# Binding the molybdopterin synthase sulfur carrier subunit

A phenylalanine on one of the target's strands offers its ring at the middle of this site, with a second phenylalanine nearby and charged side chains around the edges. The target is the molybdopterin synthase sulfur carrier subunit from Alphaproteobacteria, and its partner is a 94-residue minibinder. Every structure and outcome here is computed, not measured.

Target sequence: MNLKYFAWIAEIIDKREESLEIPSGIETIGQLIDYLSSIDEAYKKAFEKRKSIKFAVNRVLVNENELISKADEVAFFPPMTGG

Starting binder: SKKEAIGFIERKIRLVEQFLARVEASKSPMKGAMLELFSYIKGLFENPLADVKAKPDAVVEPRVPATKQAVQDMVDLMRDILKDNGINVSDLPH

The binder's second helix lies against the target's Leu61, central Phe77 and Pro78–Thr81 loop. Its third helix runs past the target's Phe6, Ala7, Arg16 and Arg59. Each mutant changes one binder residue in the working design, the best so far, and replaces that design only if it is predicted to bind better.

## M74W

Binder Met74, in the third helix, rests on the target's Phe6. Is M74W an upgrade for binding?

Prediction: No, a downgrade. The binder shifts to a different pose, where tryptophan touches the target's Ala56, Arg59, Leu61 and Phe77 and hydrogen-bonds to the Arg59 backbone. The rigid ring probably cannot fit where the flexible methionine does.

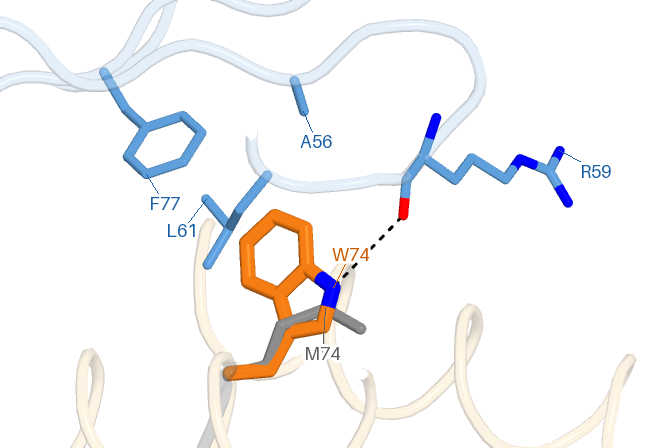
M74W, with the old binder laid onto the new pose, shows the old side chain in gray, the new in orange and target Ala56, Arg59, Leu61 and Phe77 in blue. These views use one predicted model apiece and draw its polar contacts as dashes; the description keeps to bonds found in a majority of the models.

## A33E

Binder Ala33, in the second helix, just grazes the target's Val60. Suppose someone swapped in A33E: would that be an upgrade?

Prediction: No, a steep downgrade. No reliable pose emerges. A long, charged side chain may be too much for the space beside the valine.

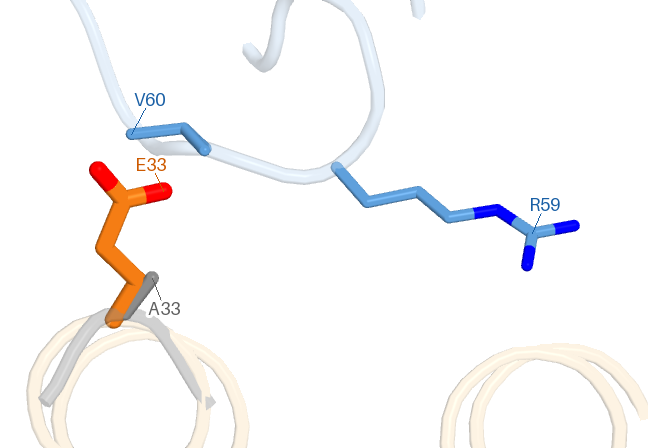
A33E is overlaid on the earlier pose near target Arg59 and Val60.

## A70K

Binder Ala70, in the third helix, sits against the target's Ala7. Is binding lower or higher after A70K?

Prediction: Much lower, and the binder's placement becomes uncertain. Lysine might pair with the target's Glu11, but it is long and could bring its positive charge close to Arg16.

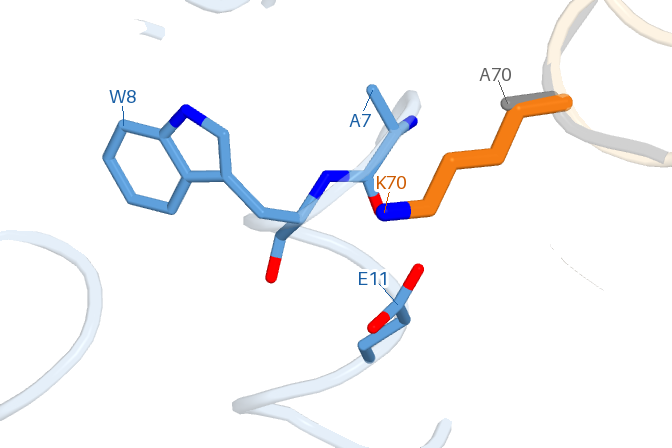
A70K is overlaid on the earlier pose near target Ala7, Trp8 and Glu11.

## I81R

Binder Ile81, in the third helix, leans on the target's Arg59. What does I81R do to affinity?

Prediction: It lowers it sharply, leaving no dependable pose. Isoleucine can pack along an arginine's hydrocarbon stem, whereas a second arginine probably repels it.

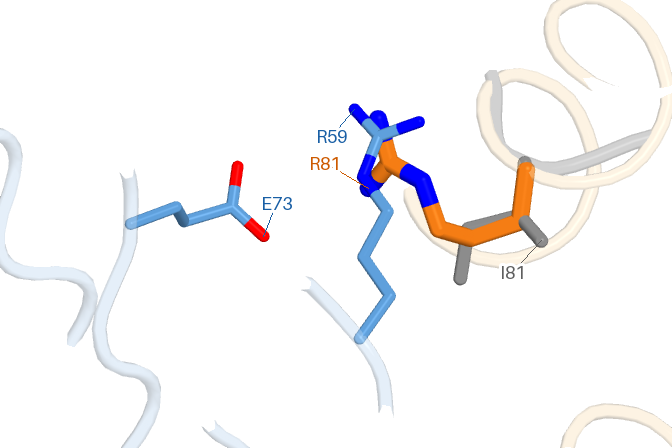
I81R is overlaid on the earlier pose near target Arg59 and Glu73.

## L37M

Binder Leu37, in the second helix, contacts the target's Leu61 and Phe77. What happens to binding with L37M?

Prediction: It gets far weaker, and the complex has no clear arrangement. Methionine is also hydrophobic, so leucine's compact, branched shape seems to matter.

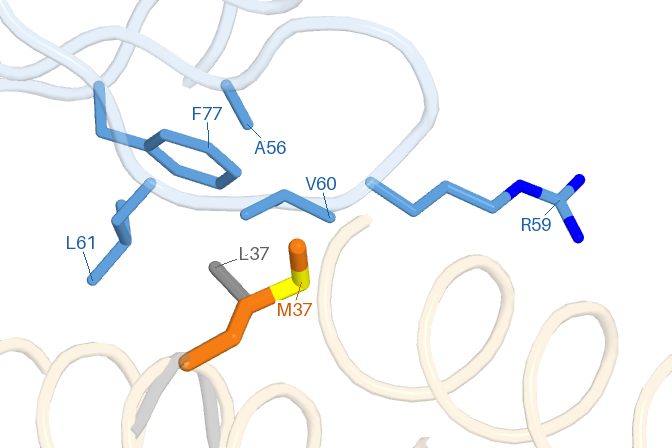
L37M is overlaid on the earlier pose near target Ala56, Leu61 and Phe77.

## D73N

Binder Asp73, in the third helix, touches the target's Phe6 and forms a salt bridge with its Arg16. What would you expect from D73N?

Prediction: Expect much weaker binding, with no trustworthy pose. Asparagine keeps nearly the same shape but is neutral, which points to the charge as important.

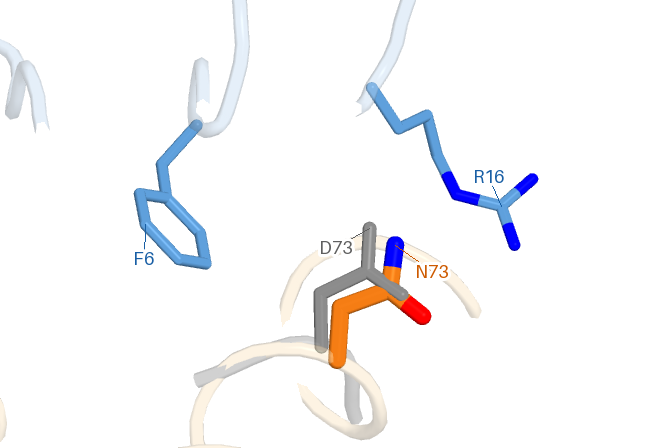
D73N is overlaid on the earlier pose near target Phe6 and Arg16.

## D73V

Is D73V, replacing the same aspartate beside the target's Phe6 and Arg16, an upgrade?

Prediction: No, a large downgrade, again without a settled pose. Valine could pack against the ring, but it offers the arginine no charge partner.

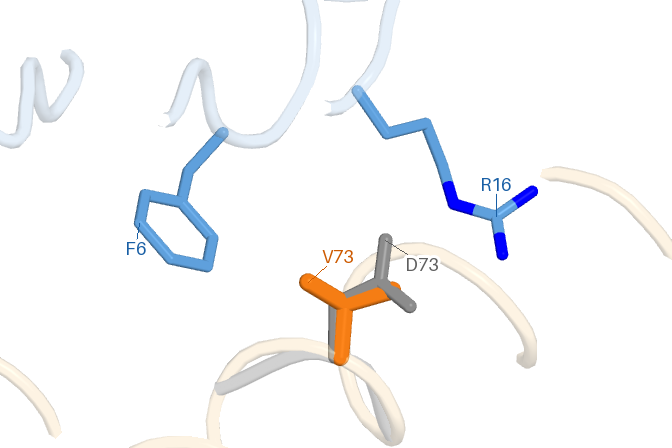
D73V is overlaid on the earlier pose near target Phe6 and Arg16.

## D84G

Binder Asp84, late in the third helix, forms a salt bridge with the target's Arg59. Suppose D84G were swapped in: would that be an upgrade?

Prediction: No, a major downgrade, with the docking left in doubt. Glycine removes the charge pair and tends to loosen helices, and either could be responsible.

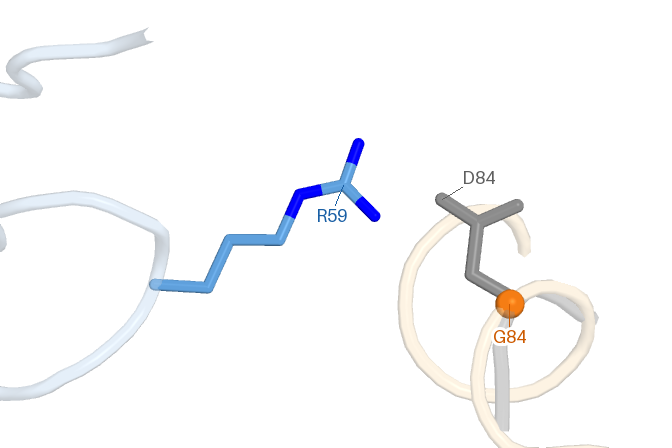
D84G is overlaid on the earlier pose near target Arg59.

## R63N

Binder Arg63, early in the third helix, has no lasting contact with the target. Is binding lower or higher after R63N?

Prediction: Far lower, with no reliable pose. The contacts do not explain this, though arginine may supply a longer-range attraction to the target's Glu11.

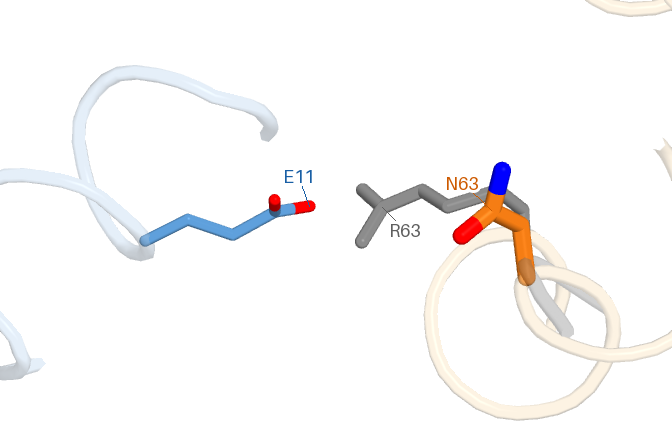
R63N is overlaid on the earlier pose near target Glu11.

## A70N

Binder Ala70 still touches only the target's Ala7. What does A70N do to affinity?

Prediction: It raises it, and this mutant becomes the working design. Asparagine keeps the Ala7 contact and adds hydrogen bonds to the target's Glu11 and Arg16. Its short, neutral amide both donates and accepts hydrogen bonds, which probably suits these oppositely charged neighbors better than lysine does.

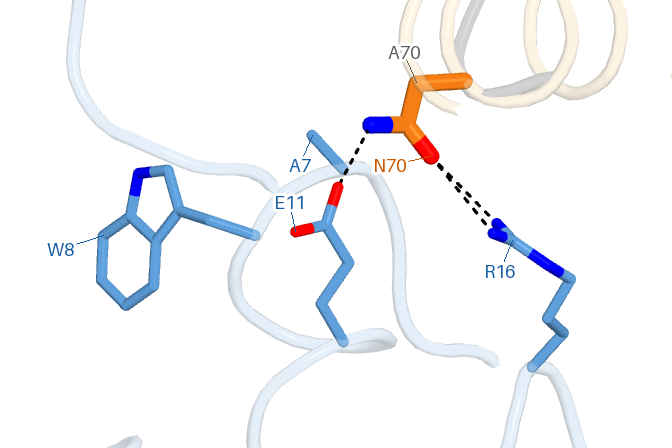
A70N is shown with target Ala7, Trp8, Glu11 and Arg16.

## A33L

Binder Ala33 now rests against the target's Val60. What happens to binding with A33L?

Prediction: It weakens greatly, and no convincing pose remains. Leucine and glutamate fare alike despite different chemistry, suggesting that size is the limit.

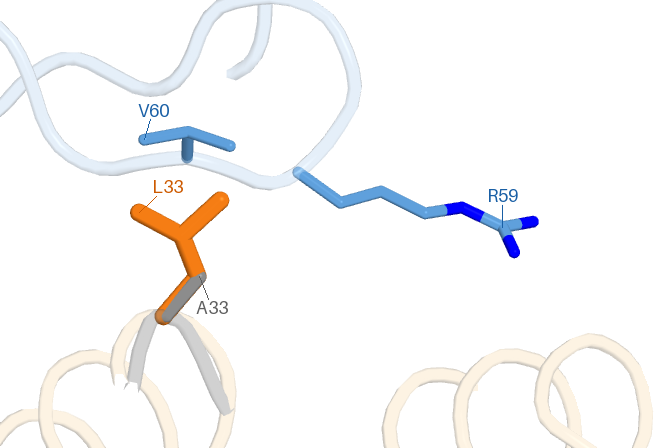
A33L is overlaid on the earlier pose near target Arg59 and Val60.

## L44M

Binder Leu44, in the second helix, nestles against the target's Phe77, Pro78 and Met80. What would you expect from L44M?

Prediction: Expect far weaker binding and an uncertain placement. The more flexible methionine may fill this hydrophobic corner less snugly.

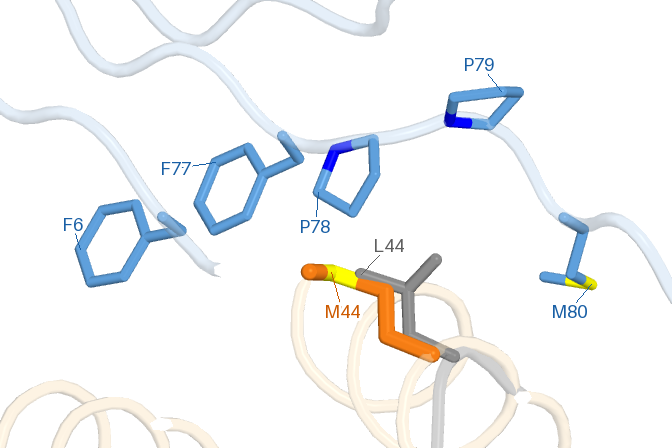
L44M is overlaid on the earlier pose near target Phe77, Pro78 and Met80.

## P48L

Binder Pro48, in the second helix, makes no consistent target contact. Is P48L an upgrade?

Prediction: Yes, an upgrade, and it joins A70N in the working design. Leucine makes no consistent contact either. Binder Leu37 even loses contact with target Arg59, binder Leu44 with target Phe77, and binder Asn47 loses a hydrogen bond to the target's Pro79 backbone. The contacts cannot account for the gain, but removing a proline may steady the helix.

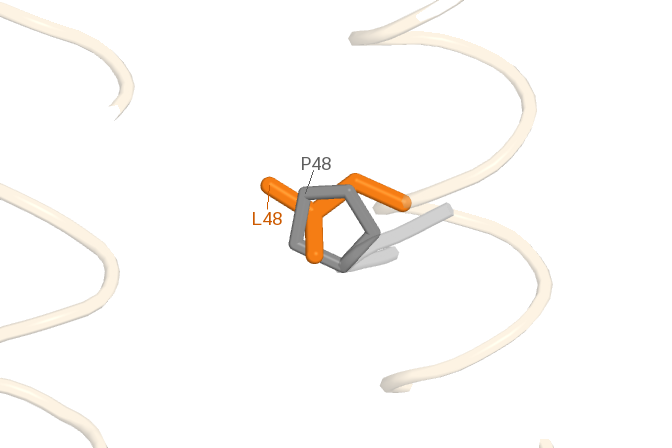
P48L is shown with no target residue close enough to draw.

## D73L

Binder Asp73 still lies against the target's Phe6 and pairs with its Arg16. Suppose D73L were swapped in: would that be an upgrade?

Prediction: No, a severe downgrade, with no dependable pose. Leucine, like asparagine and valine, cannot form the salt bridge, and that shared loss is the likely cause.

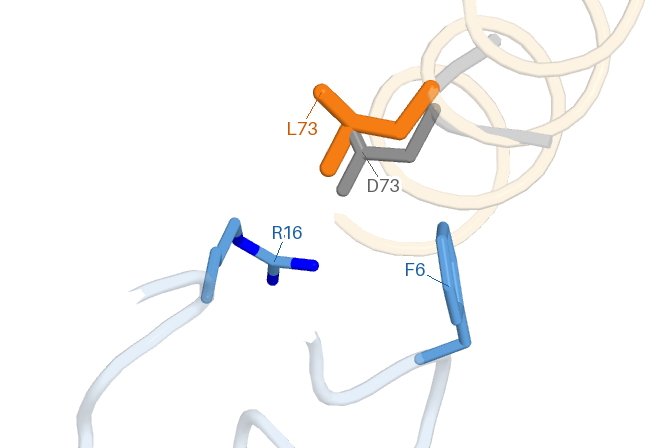
D73L is overlaid on the earlier pose near target Phe6 and Arg16.

## L37F

Binder Leu37 sits on the target's Leu61 and Phe77. Is binding lower or higher after L37F?

Prediction: Much lower. The ring keeps both contacts and reaches the target's Ala56 and Arg59. Elsewhere, binder Leu77 picks up target Arg59, while binder Ile41 loses target Phe77. The extra bulk may disturb the neighboring packing.

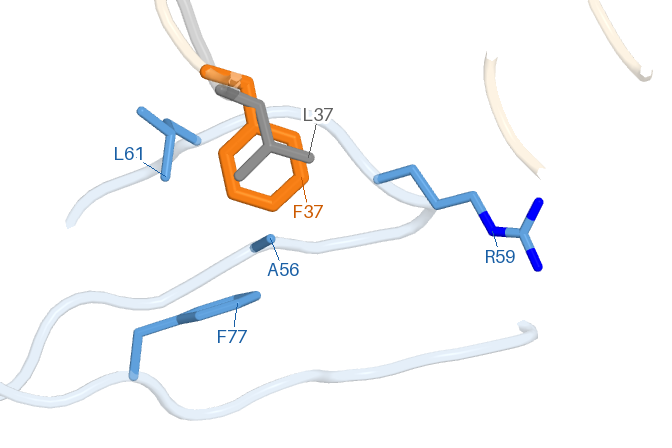
L37F is shown with target Ala56, Arg59, Leu61 and Phe77.

## A66S

Binder Ala66, in the third helix, only brushes the target's Glu11. What does A66S do to affinity?

Prediction: It lowers it substantially. Serine brushes Glu11 just as lightly, so the contacts give no explanation. Its weaker preference for helices may contribute.

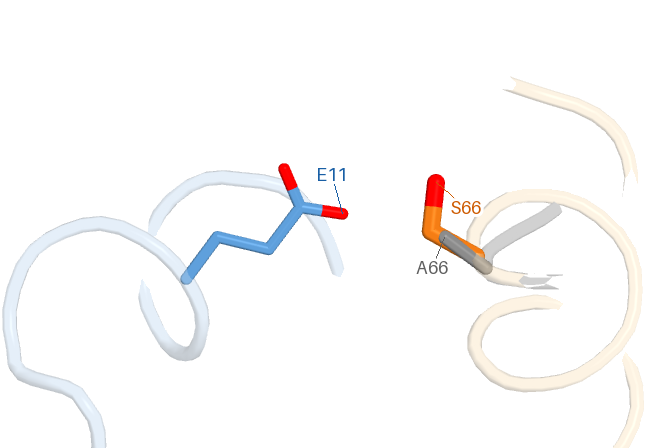
A66S is shown with target Glu11.

## L77Y

Binder Leu77, in the third helix, lies against the target's Phe6 and Phe77. What happens to binding with L77Y?

Prediction: It improves, and the mutation enters the working design. Tyrosine keeps both aromatic contacts, reaches the target's Lys4 and hydrogen-bonds to its Glu73. Binder Leu37 also regains target Arg59. A ring with a polar tip seems well matched to a hydrophobic patch with a charged rim.

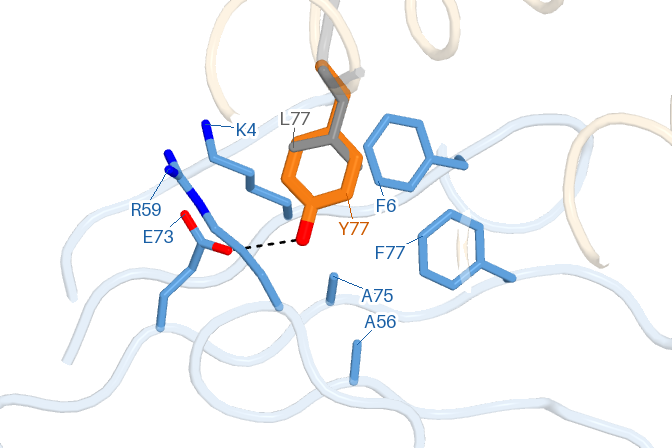
L77Y is shown with target Lys4, Phe6, Glu73 and Phe77.

## N70T

Binder Asn70 touches the target's Ala7 and hydrogen-bonds to its Glu11 and Arg16. What would you expect from N70T?

Prediction: Expect much weaker binding. Threonine keeps the Ala7 contact but loses both hydrogen bonds, probably because its shorter side chain cannot span the two partners. Added packing of binder Tyr77 against target Glu73 does not compensate.

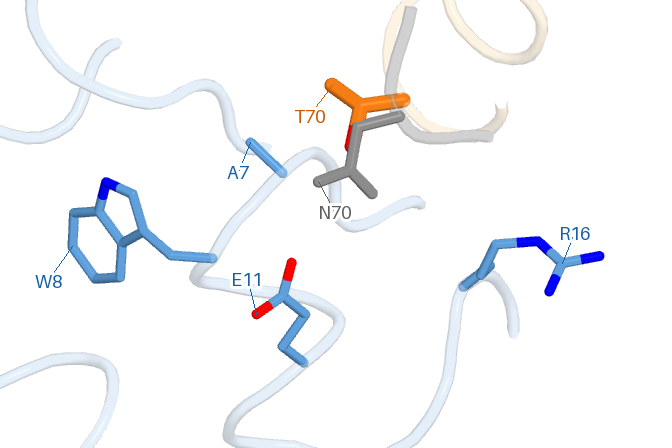
N70T is shown with target Ala7, Trp8, Glu11 and Arg16.

## L37Y

Binder Leu37 now contacts the target's Arg59, Leu61 and Phe77. Is L37Y an upgrade?

Prediction: No, a big downgrade. Tyrosine keeps those contacts and adds the target's Ala56, while binder Tyr77 packs against target Glu73. With methionine and phenylalanine also faring poorly, fit seems to count for more here than extra contacts.

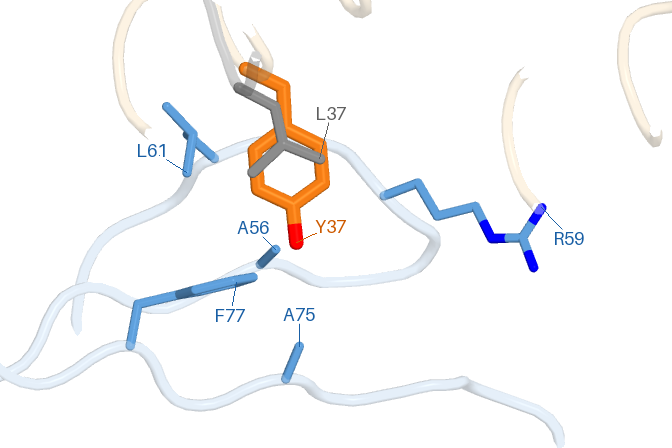
L37Y is shown with target Ala56, Arg59, Leu61 and Phe77.

## What this target wants

The best design carries A70N, P48L and L77Y, and is predicted to bind far better than the starting binder, with a confidently modelled interface.

Final binder: SKKEAIGFIERKIRLVEQFLARVEASKSPMKGAMLELFSYIKGLFENLLADVKAKPDAVVEPRVPATKQNVQDMVDYMRDILKDNGINVSDLPH

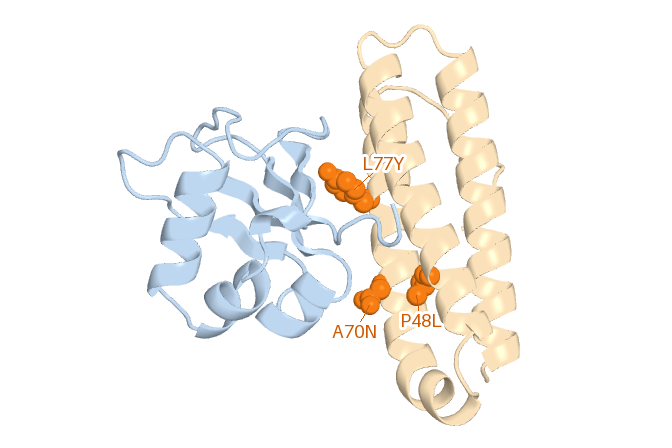
The final complex shows the target in pale blue, the binder in pale orange and the A70N, P48L and L77Y side chains as orange spheres.

The predictions favor a closely fitted hydrophobic center. Binder Leu37, Ile41 and Leu44 gather around the target's Phe77, with leucine preferred at 37 and 44. Binder Met74 covers the target's Phe6, and binder Tyr77 joins both rings while hydrogen-bonding to target Glu73. Binder Tyr40, never varied, lies along the target's Lys54, Leu61 and Met80 and hydrogen-bonds to the backbone of its Pro78 and Met80.

Around the rim, they favor matched polar partners. Binder Asp73 and Asp84 pair with the target's Arg16 and Arg59, and binder Asn70 bridges the target's Glu11 and Arg16. Binder Arg63 forms a salt bridge with that same glutamate in the final model. Elsewhere on the binder, they favor alanine at 33 and 66, isoleucine at 81, and leucine over proline at 48.

They argue against extra bulk at binder positions 33, 37 and 74, methionine in place of the central leucines, positive charges at 70 or 81 near the target's arginines, and the loss of any salt-bridging side chain.